# Antibody Fv variants against a bacterial four helix bundle protein

The target is a bacterial four helix bundle protein: MKELSFGFALRVVKLCRFLEKEKKEYVLSRQLLKSGTAIGALIREAQQAESRADFIHKLSIALKEAHETEYWIDLLYQSQLIEKKGYESIKSTKNRRDNG

The starting Fv, numbered sequentially along each chain, is: VH: QVQLVQSGAEVKKPGSSVKVSCKASGGSTEDDFIHWVRQAPGQGLEWMGIILPAFLEKYYNQRFKGRVTITADESTSTAYMELSSLRSEDTAVYYCARHDLNSDDEPQMSVWGQGTLVTVSS VL: DIVMTQTPLSLSVTPGQPASISCRSSQSFLSKKRDTDVHWYLQKPGQSPQLLIYEVKSKASGVPDRFSGSGSGTDFTLKISRVEAEDVGVYYCMQDSGYPDTFGQGTKLEIK

Backbone model:
């Protein structure tokens, strides 16, 4: 069974390819790719944790990467490098619950 | 202040299952880890497992070997612990506890629910 | 599992006097990459547990200065410099360096 984080990573890769091919944007695209794919990698590391402390440590880093990814996505939208439809699509798979 | 409010006491028969809820309220943080810990009458504390609701990632104490299932519902800010194939030795108070991730000092289980007594009797 | 052994299991203290609770692990944490994986909890009568000390010696928010923790390797200690009536309850050490997390059996503190 695929993890939700892996499906998100695939969408990030597709978005980064779009940015590079259609918008010729490479700098922000590289940042988004790095943070957006790190989430799933860290979750997989946490699944192999040898202790609860290690599990929490790995997932805490994954949360920070998720926050950074959200920042890049918001920046790309506010900079008009992605359109509302694409922004809403990738945000609907966001890896963070809204504040209550 | 984040508060954890658990579901009420339950009386169960051996072989059945119980599902205890733990609702978070009063806070703006949503990416905290939720632990489950139990305490048999007159006994000490036993760690059961943990979940991060943001990713639904779980880590279990193997002592419960397939009998425990921890889940979460982000839309209601509620975590759940289900224990199956209940035995009399599962009679205990079940606690949920939350990590506070708003501080660089990241304390351990710093916020606890009030506890849920589960009694297993034949 | 890593066994955490507390001594004493029961402690009766005159108010204002010091108290010391020992916690010994069945495995050394010095051989681990992390050396701060022992924590202390207090469960007051009729209440849920509360965090006192994390990572051997760091006090949780709101914990009075009279509480302190120390130790390394296999031996860890919680000290109360001057016991007060509100300190009554059961003290647990806990480790999260090994799988699974384990608690000590508890030390009941009472006022003489």
């Amino acid at each position: 069974m695929k993890e939700l984080s892996f499906g998100f990573a695939l969408r990030v890769v597709k978005l980064c390819r779009f940015l590079e091919k259609e918008k010729k944007e490479y700098v922000l695209s590289r940042q988004l790719l790095k943070s957006g794919t790190a989430i799933g990698a860290l979750i997989r590391e946490a699944q192999q944790a040898e202790s609860r402390a290690d599990f929490i440590h790995k997932l805490s880093i994954a949360l920070k990467e998720a926050h950074e990814t959200e920042y890049w996505i918001d920046l790309l939208y506010q900079s008009q490098l992605i359109e509302k439809k694409g922004y809403e699509s990738i945000k609907s798979t966001k890896n963070r619950r809204d504040n209550g | 202040q984040v508060q954890l409010v658990q579901s009420g006491a339950e009386v169960k028969k051996p072989g059945s299952s119980v599902k205890v809820s733990c609702k978070a309220s009063g806070g703006s943080t949503e990416d905290d880890f939720i632990h489950w810990v139990r305490q048999a009458p007159g006994q000490g504390l036993e760690w059961m497992g943990i979940i991060l609701p943001a990713f639904l990632e779980k880590y279990y104490n193997q002592r419960f070997k397939g009998r425990v299932t921890i889940t979460a519902d982000e839309s209601t800010s509620t975590a759940y612990m289900e224990l199956s194939s209940l035995r009399s030795e599962d009679t205990a108070v079940y606690y949920c506890a939350r990590h506070d991730l708003n501080s660089d000092d990241e304390p351990q289980m710093s916020v606890w629910g009030q506890g849920t007594l589960v009694t297993v009797s034949s | 599992d890593i066994v955490m052994t507390q001594t004493p299991l029961s402690l009766s203290v005159t108010p204002g006097q010091p108290a010391s609770i020992s916690c010994r692990s069945s495995q050394s944490f010095l051989s681990k990459k992390r050396d701060t994986d022992v924590h202390w909890y207090l469960q007051k009568p009729g209440q849920s547990p509360q965090l006192l000390i994390y990572e051997v010696k760091s006090k949780a928010s709101g914990v009075p200065d009279r509480f302190s923790g120390s130790g390394s390797g296999t031996d860890f200690t919680l000290k109360i410099s001057r016991v007060e009536a509100e300190d009554v309850g059961v003290y647990y050490c806990m480790q999260d360096s090994g799988y699974p997390d384990t608690f000590g059996q508890g030390t009941k503190l009472e006022i003489k």

All structures and binding outcomes here are computed predictions, and none is measured.

## VH S28N, VH F55V, VL D37P and VL D101M

Would this variant be preferred over the starting design? No, it is predicted to bind far worse.

At the start, VH F55 rests against target I39, I43, A62 and L63, and VL D101 forms a salt bridge with target R52. The variant has no reliable pose. Losing the ring or the charge could be responsible, but neither change is isolated.

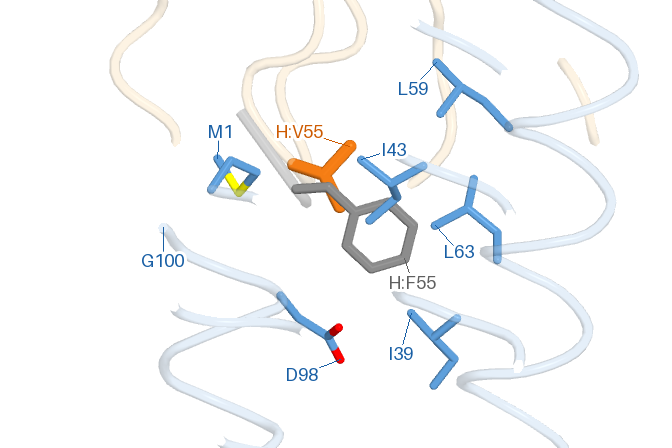
VH F55V near target I39, I43 and L63, with the old side chain gray, the new one orange and target residues blue. Throughout, dashed lines are the polar contacts of just the one model drawn; only those that persist from model to model count as bonds in the text.

## VH F33G, VH L101Y, VL D96I and VL S97R

Are these replacements expected to increase affinity? No, a large decrease is expected.

Glycine removes the VH F33 ring that covers target F55, I56 and L59, while isoleucine removes the VL D96 charge that pairs with target R52. Either loss may help explain why the variant cannot be placed confidently.

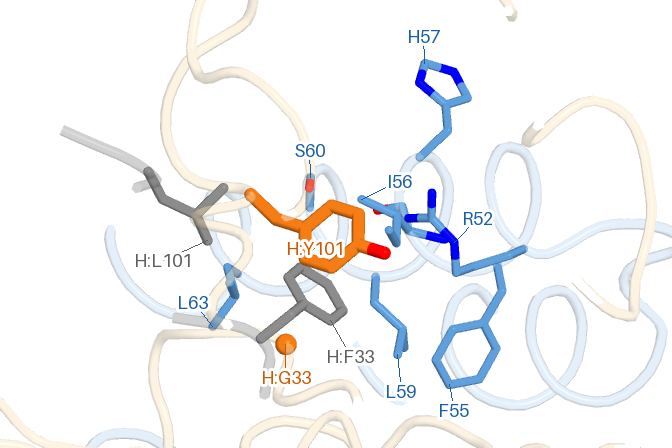
VH L101Y and F33G, overlaid on the earlier pose, near target F55, I56, L59 and S60.

## VH S28H

Is binding better after VH S28H? No, predicted binding is about the same.

Neither serine nor histidine keeps a steady hold on the target from this CDR-H1 position, so the starting design remains the current lead.

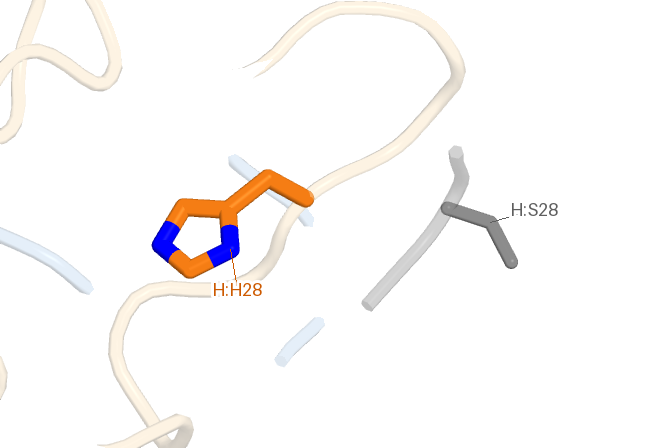
VH S28H, with the old binder overlaid on the new pose and no target residue close enough to draw.

## VH D31G, VH F33G, VH Y59F and VL Y99Q

Do these replacements tighten or loosen the modelled complex? They loosen it greatly.

The VH F33 ring is again removed, as is the VH D31 side chain touching target L63. Phenylalanine also lacks the hydroxyl that lets VH Y59 hydrogen-bond to the backbone of target A49. No dependable pose emerges, and the effects cannot be separated.

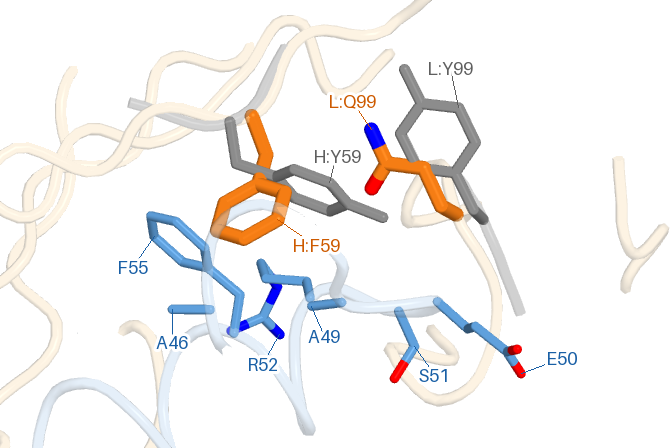
VH Y59F and VL Y99Q, overlaid on the earlier pose, near target A49, E50 and S51.

## VH S28N, F33Y, H99A and Q108E

How does this variant compare with the current lead? Its predicted affinity falls short.

In the lead, VH F33 and H99 both touch target I56, and VH Q108 hydrogen-bonds to target R52. A tyrosine hydroxyl may suit the nonpolar surroundings of VH 33 poorly, though the combined replacements and an uncertain pose leave the cause open.

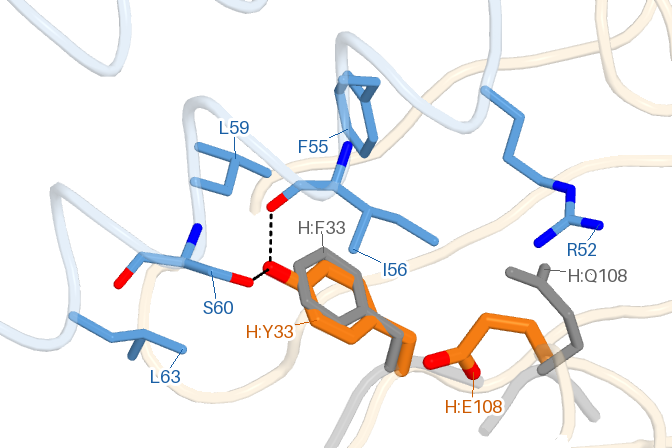
VH F33Y and Q108E near target R52, F55, I56 and L59.

## VH D31E

Does VH D31E favour binding or disfavour it? The prediction is that it favours binding.

Glutamate keeps aspartate's contact with target L63 and adds packing and a hydrogen bond to target H67. Its extra methylene probably brings the carboxylate within reach of the histidine. This variant becomes the current lead.

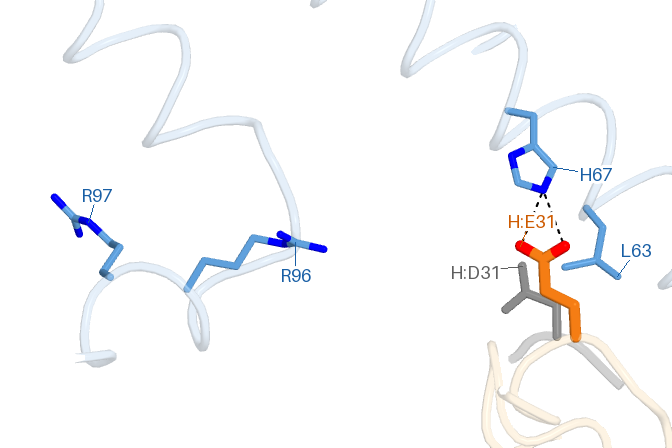
VH D31E near target L63 and H67.

## VH F55W, VH H99Q, VL G98N and VL Y99K

Would this variant be preferred for engaging the target? No, the current lead is predicted to bind far better.

Tryptophan may be too bulky for the place VH F55 occupies among target I39, I43, A62 and L63. However, VH H99 on target I56 changes too, as do two VL residues grazing target S51, and the new pose is unresolved.

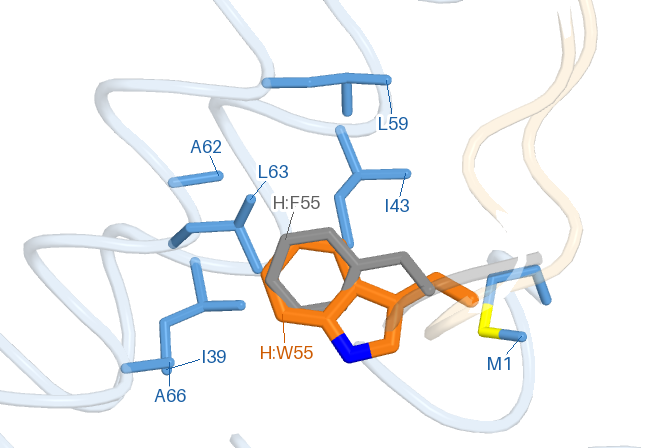
VH F55W near target I39, I43, A62 and L63.

## VH L101T

Is VH L101T expected to raise affinity? No, essentially no change is expected.

Leucine in CDR-H3 lies against target I56 and S60, whereas threonine hydrogen-bonds to S60. The polar contact seems to offset the lost packing. The replacement is not carried forward.

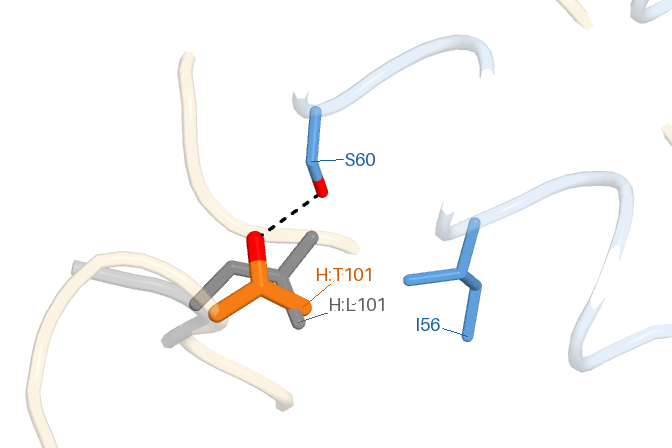
VH L101T near target I56 and S60.

## VH E57F

Is binding better after VH E57F, or not? It is predicted to be far worse.

This CDR-H2 glutamate lies along target I43, F55 and L59 and hydrogen-bonds to target Q47. Phenylalanine cannot make that bond and may crowd the site, which could explain the lack of a credible pose.

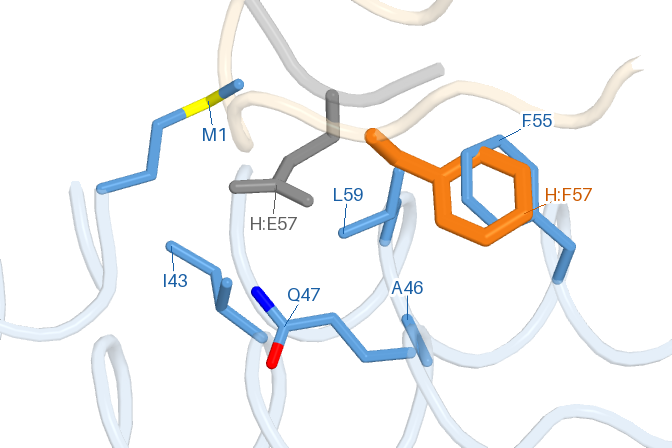
VH E57F, overlaid on the earlier pose, near target I43, Q47, F55 and L59.

## VH L52N

In the model, does VH L52N tighten or loosen the complex? It loosens it.

Leucine touches target L59 and L63, but asparagine reaches only L59. Elsewhere, VH E57 gains packing against target Q47 and VH Q108 gains a hydrogen bond to target R52, apparently too little to repay the lost hydrophobic contact.

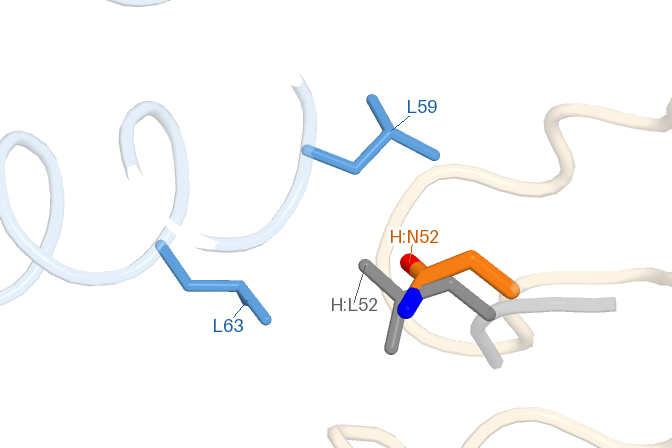
VH L52N near target L59 and L63.

## VH F33I

How does VH F33I compare with the current lead? It falls far short in predicted affinity.

Phenylalanine spans target F55, I56 and L59, while isoleucine retains only I56. VH E57 also loses contact with target F55. Hydrophobicity alone seems insufficient here, and the broad, flat ring probably matters.

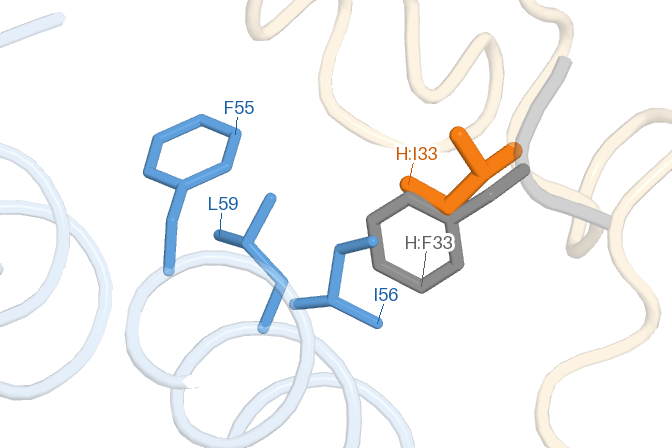
VH F33I near target F55, I56 and L59.

## VH A54N, VH E57W, VL R34W and VL D101W

Do these replacements favour binding or disfavour it? They strongly disfavour it in the model.

Tryptophans displace both VH E57, which hydrogen-bonds to target Q47, and VL D101, which pairs with target R52. Added bulk and lost polar contacts are plausible causes, but no trustworthy pose is available to check them against.

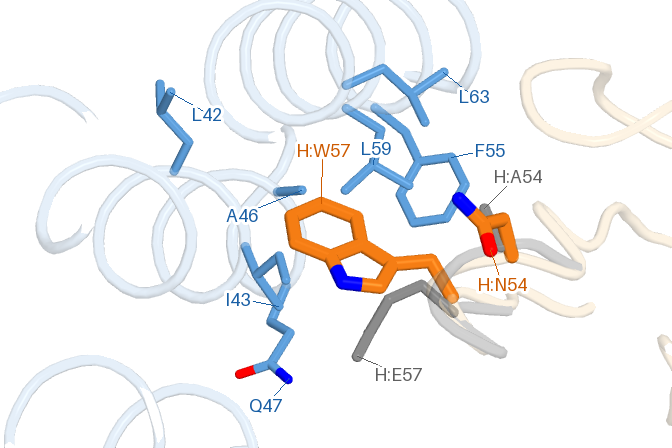
VH E57W and A54N, overlaid on the earlier pose, near target I43, Q47 and L63.

## VH L52V

Would VH L52V be preferred over the current lead? No, the lead is predicted to bind far better.

Valine is still hydrophobic, yet the variant finds no convincing pose. Being shorter and branched nearer the backbone, it probably cannot span target L59 and L63 as leucine does. Together with the asparagine result, this suggests that leucine's shape matters.

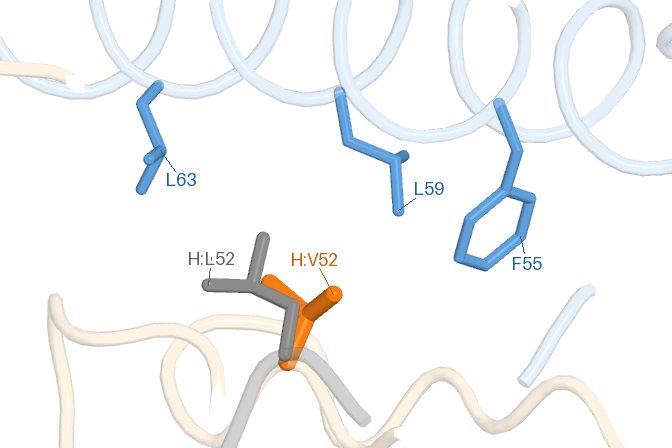
VH L52V near target F55, L59 and L63.

## VH S28N, E31D, F33L and H99Q

Is this set expected to increase affinity? No, a large decrease is expected.

VH E31D undoes the replacement that reaches target H67, and VH F33L removes the ring lying on target F55, I56 and L59. The pose is uncertain, but the single replacements at these positions make both reasonable suspects.

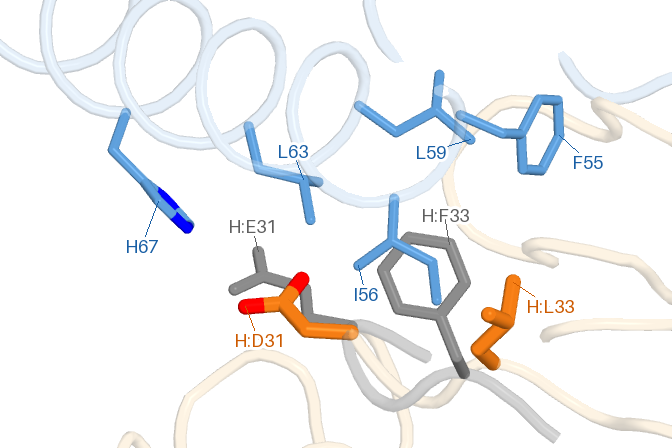
VH F33L and E31D near target F55, I56, L59 and H67.

## VH A54R, VH H99A, VL R34G and VL D96T

Is binding better after these replacements? Yes, it is predicted to be better.

Where alanine only grazes target L63, VH R54 packs against it and forms a salt bridge with target E70, although it sits near the like-charged target R96. Elsewhere, VH E30 gains a salt bridge to target R96, VH F55 meets target N95, and VH L56 meets target R97.

Against this, VH A99 loses target I56, and VL G34 loses faint contact with target A53 and H57. VL T96 still touches target R52 but lacks the salt bridge and the backbone hydrogen bond to target A53. The gains apparently outweigh the losses, though no single replacement can be credited. All four enter the current lead.

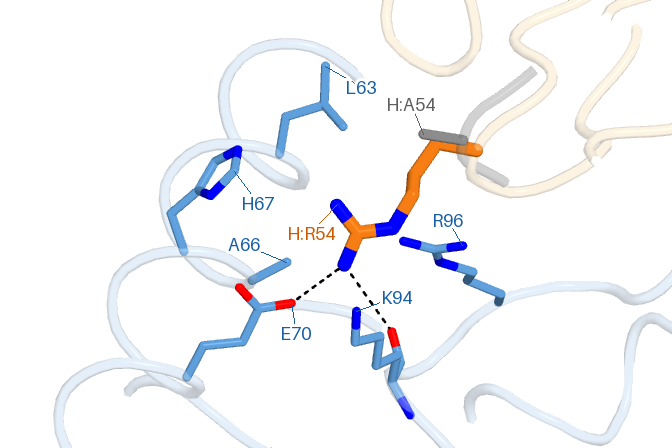
VH A54R near target L63, E70 and R96.

## VL T96D

Does VL T96D tighten or loosen the modelled complex? It tightens it.

Threonine merely rests against target R52. Aspartate keeps that contact and restores both the salt bridge and the backbone hydrogen bond to target A53. VH R54 now lies near the like-charged target K94, but the net gain suggests that the previous variant improves despite its threonine. The aspartate is kept.

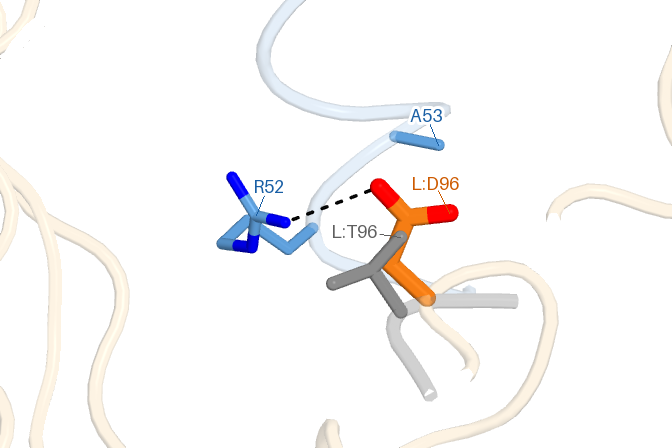
VL T96D near target R52 and A53.

## VH D31E, VH A54R, VH H99A and VL R34G together

The best design overall carries these replacements and is predicted to bind far better than the start, with a confidently modelled interface: VH: QVQLVQSGAEVKKPGSSVKVSCKASGGSTEEDFIHWVRQAPGQGLEWMGIILPRFLEKYYNQRFKGRVTITADESTSTAYMELSSLRSEDTAVYYCARADLNSDDEPQMSVWGQGTLVTVSS VL: DIVMTQTPLSLSVTPGQPASISCRSSQSFLSKKGDTDVHWYLQKPGQSPQLLIYEVKSKASGVPDRFSGSGSGTDFTLKISRVEAEDVGVYYCMQDSGYPDTFGQGTKLEIK

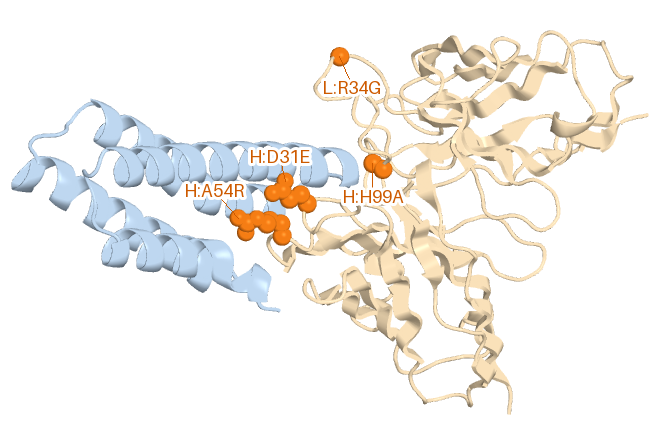
The whole final complex, with the target pale blue, the binder pale orange and side chains that differ from the start as orange spheres.

## What this target wants from a binder

The predictions favour closely fitted hydrophobic side chains on the target's helices: phenylalanine at VH 33 over target F55, I56 and L59, leucine at VH 52 across target L59 and L63, and phenylalanine at VH 55 beside target I39 and I43. The first two are supported by single replacements, the third only by contacts and combined changes.

Around this core, they favour matched polar partners. Aspartates at VL 96 and VL 101 pair with target R52, which VH H35, W47 and I50 also surround. Glutamates at VH 31 and VH 57 reach target H67 and Q47 respectively, and VH Y59 hydrogen-bonds to the loop backbone at target A49 and S51. Arginine at VH 54 fits against target L63, though its own contribution is untested and its salt bridge to target E70 does not appear in the final interface.

VH 28 and VH 101 tolerate the single replacements tried, without benefit. The predictions argue against removing the VH 33 ring, shortening VH 31 or VH 52, putting an aromatic at VH 57, or neutralising VL 96.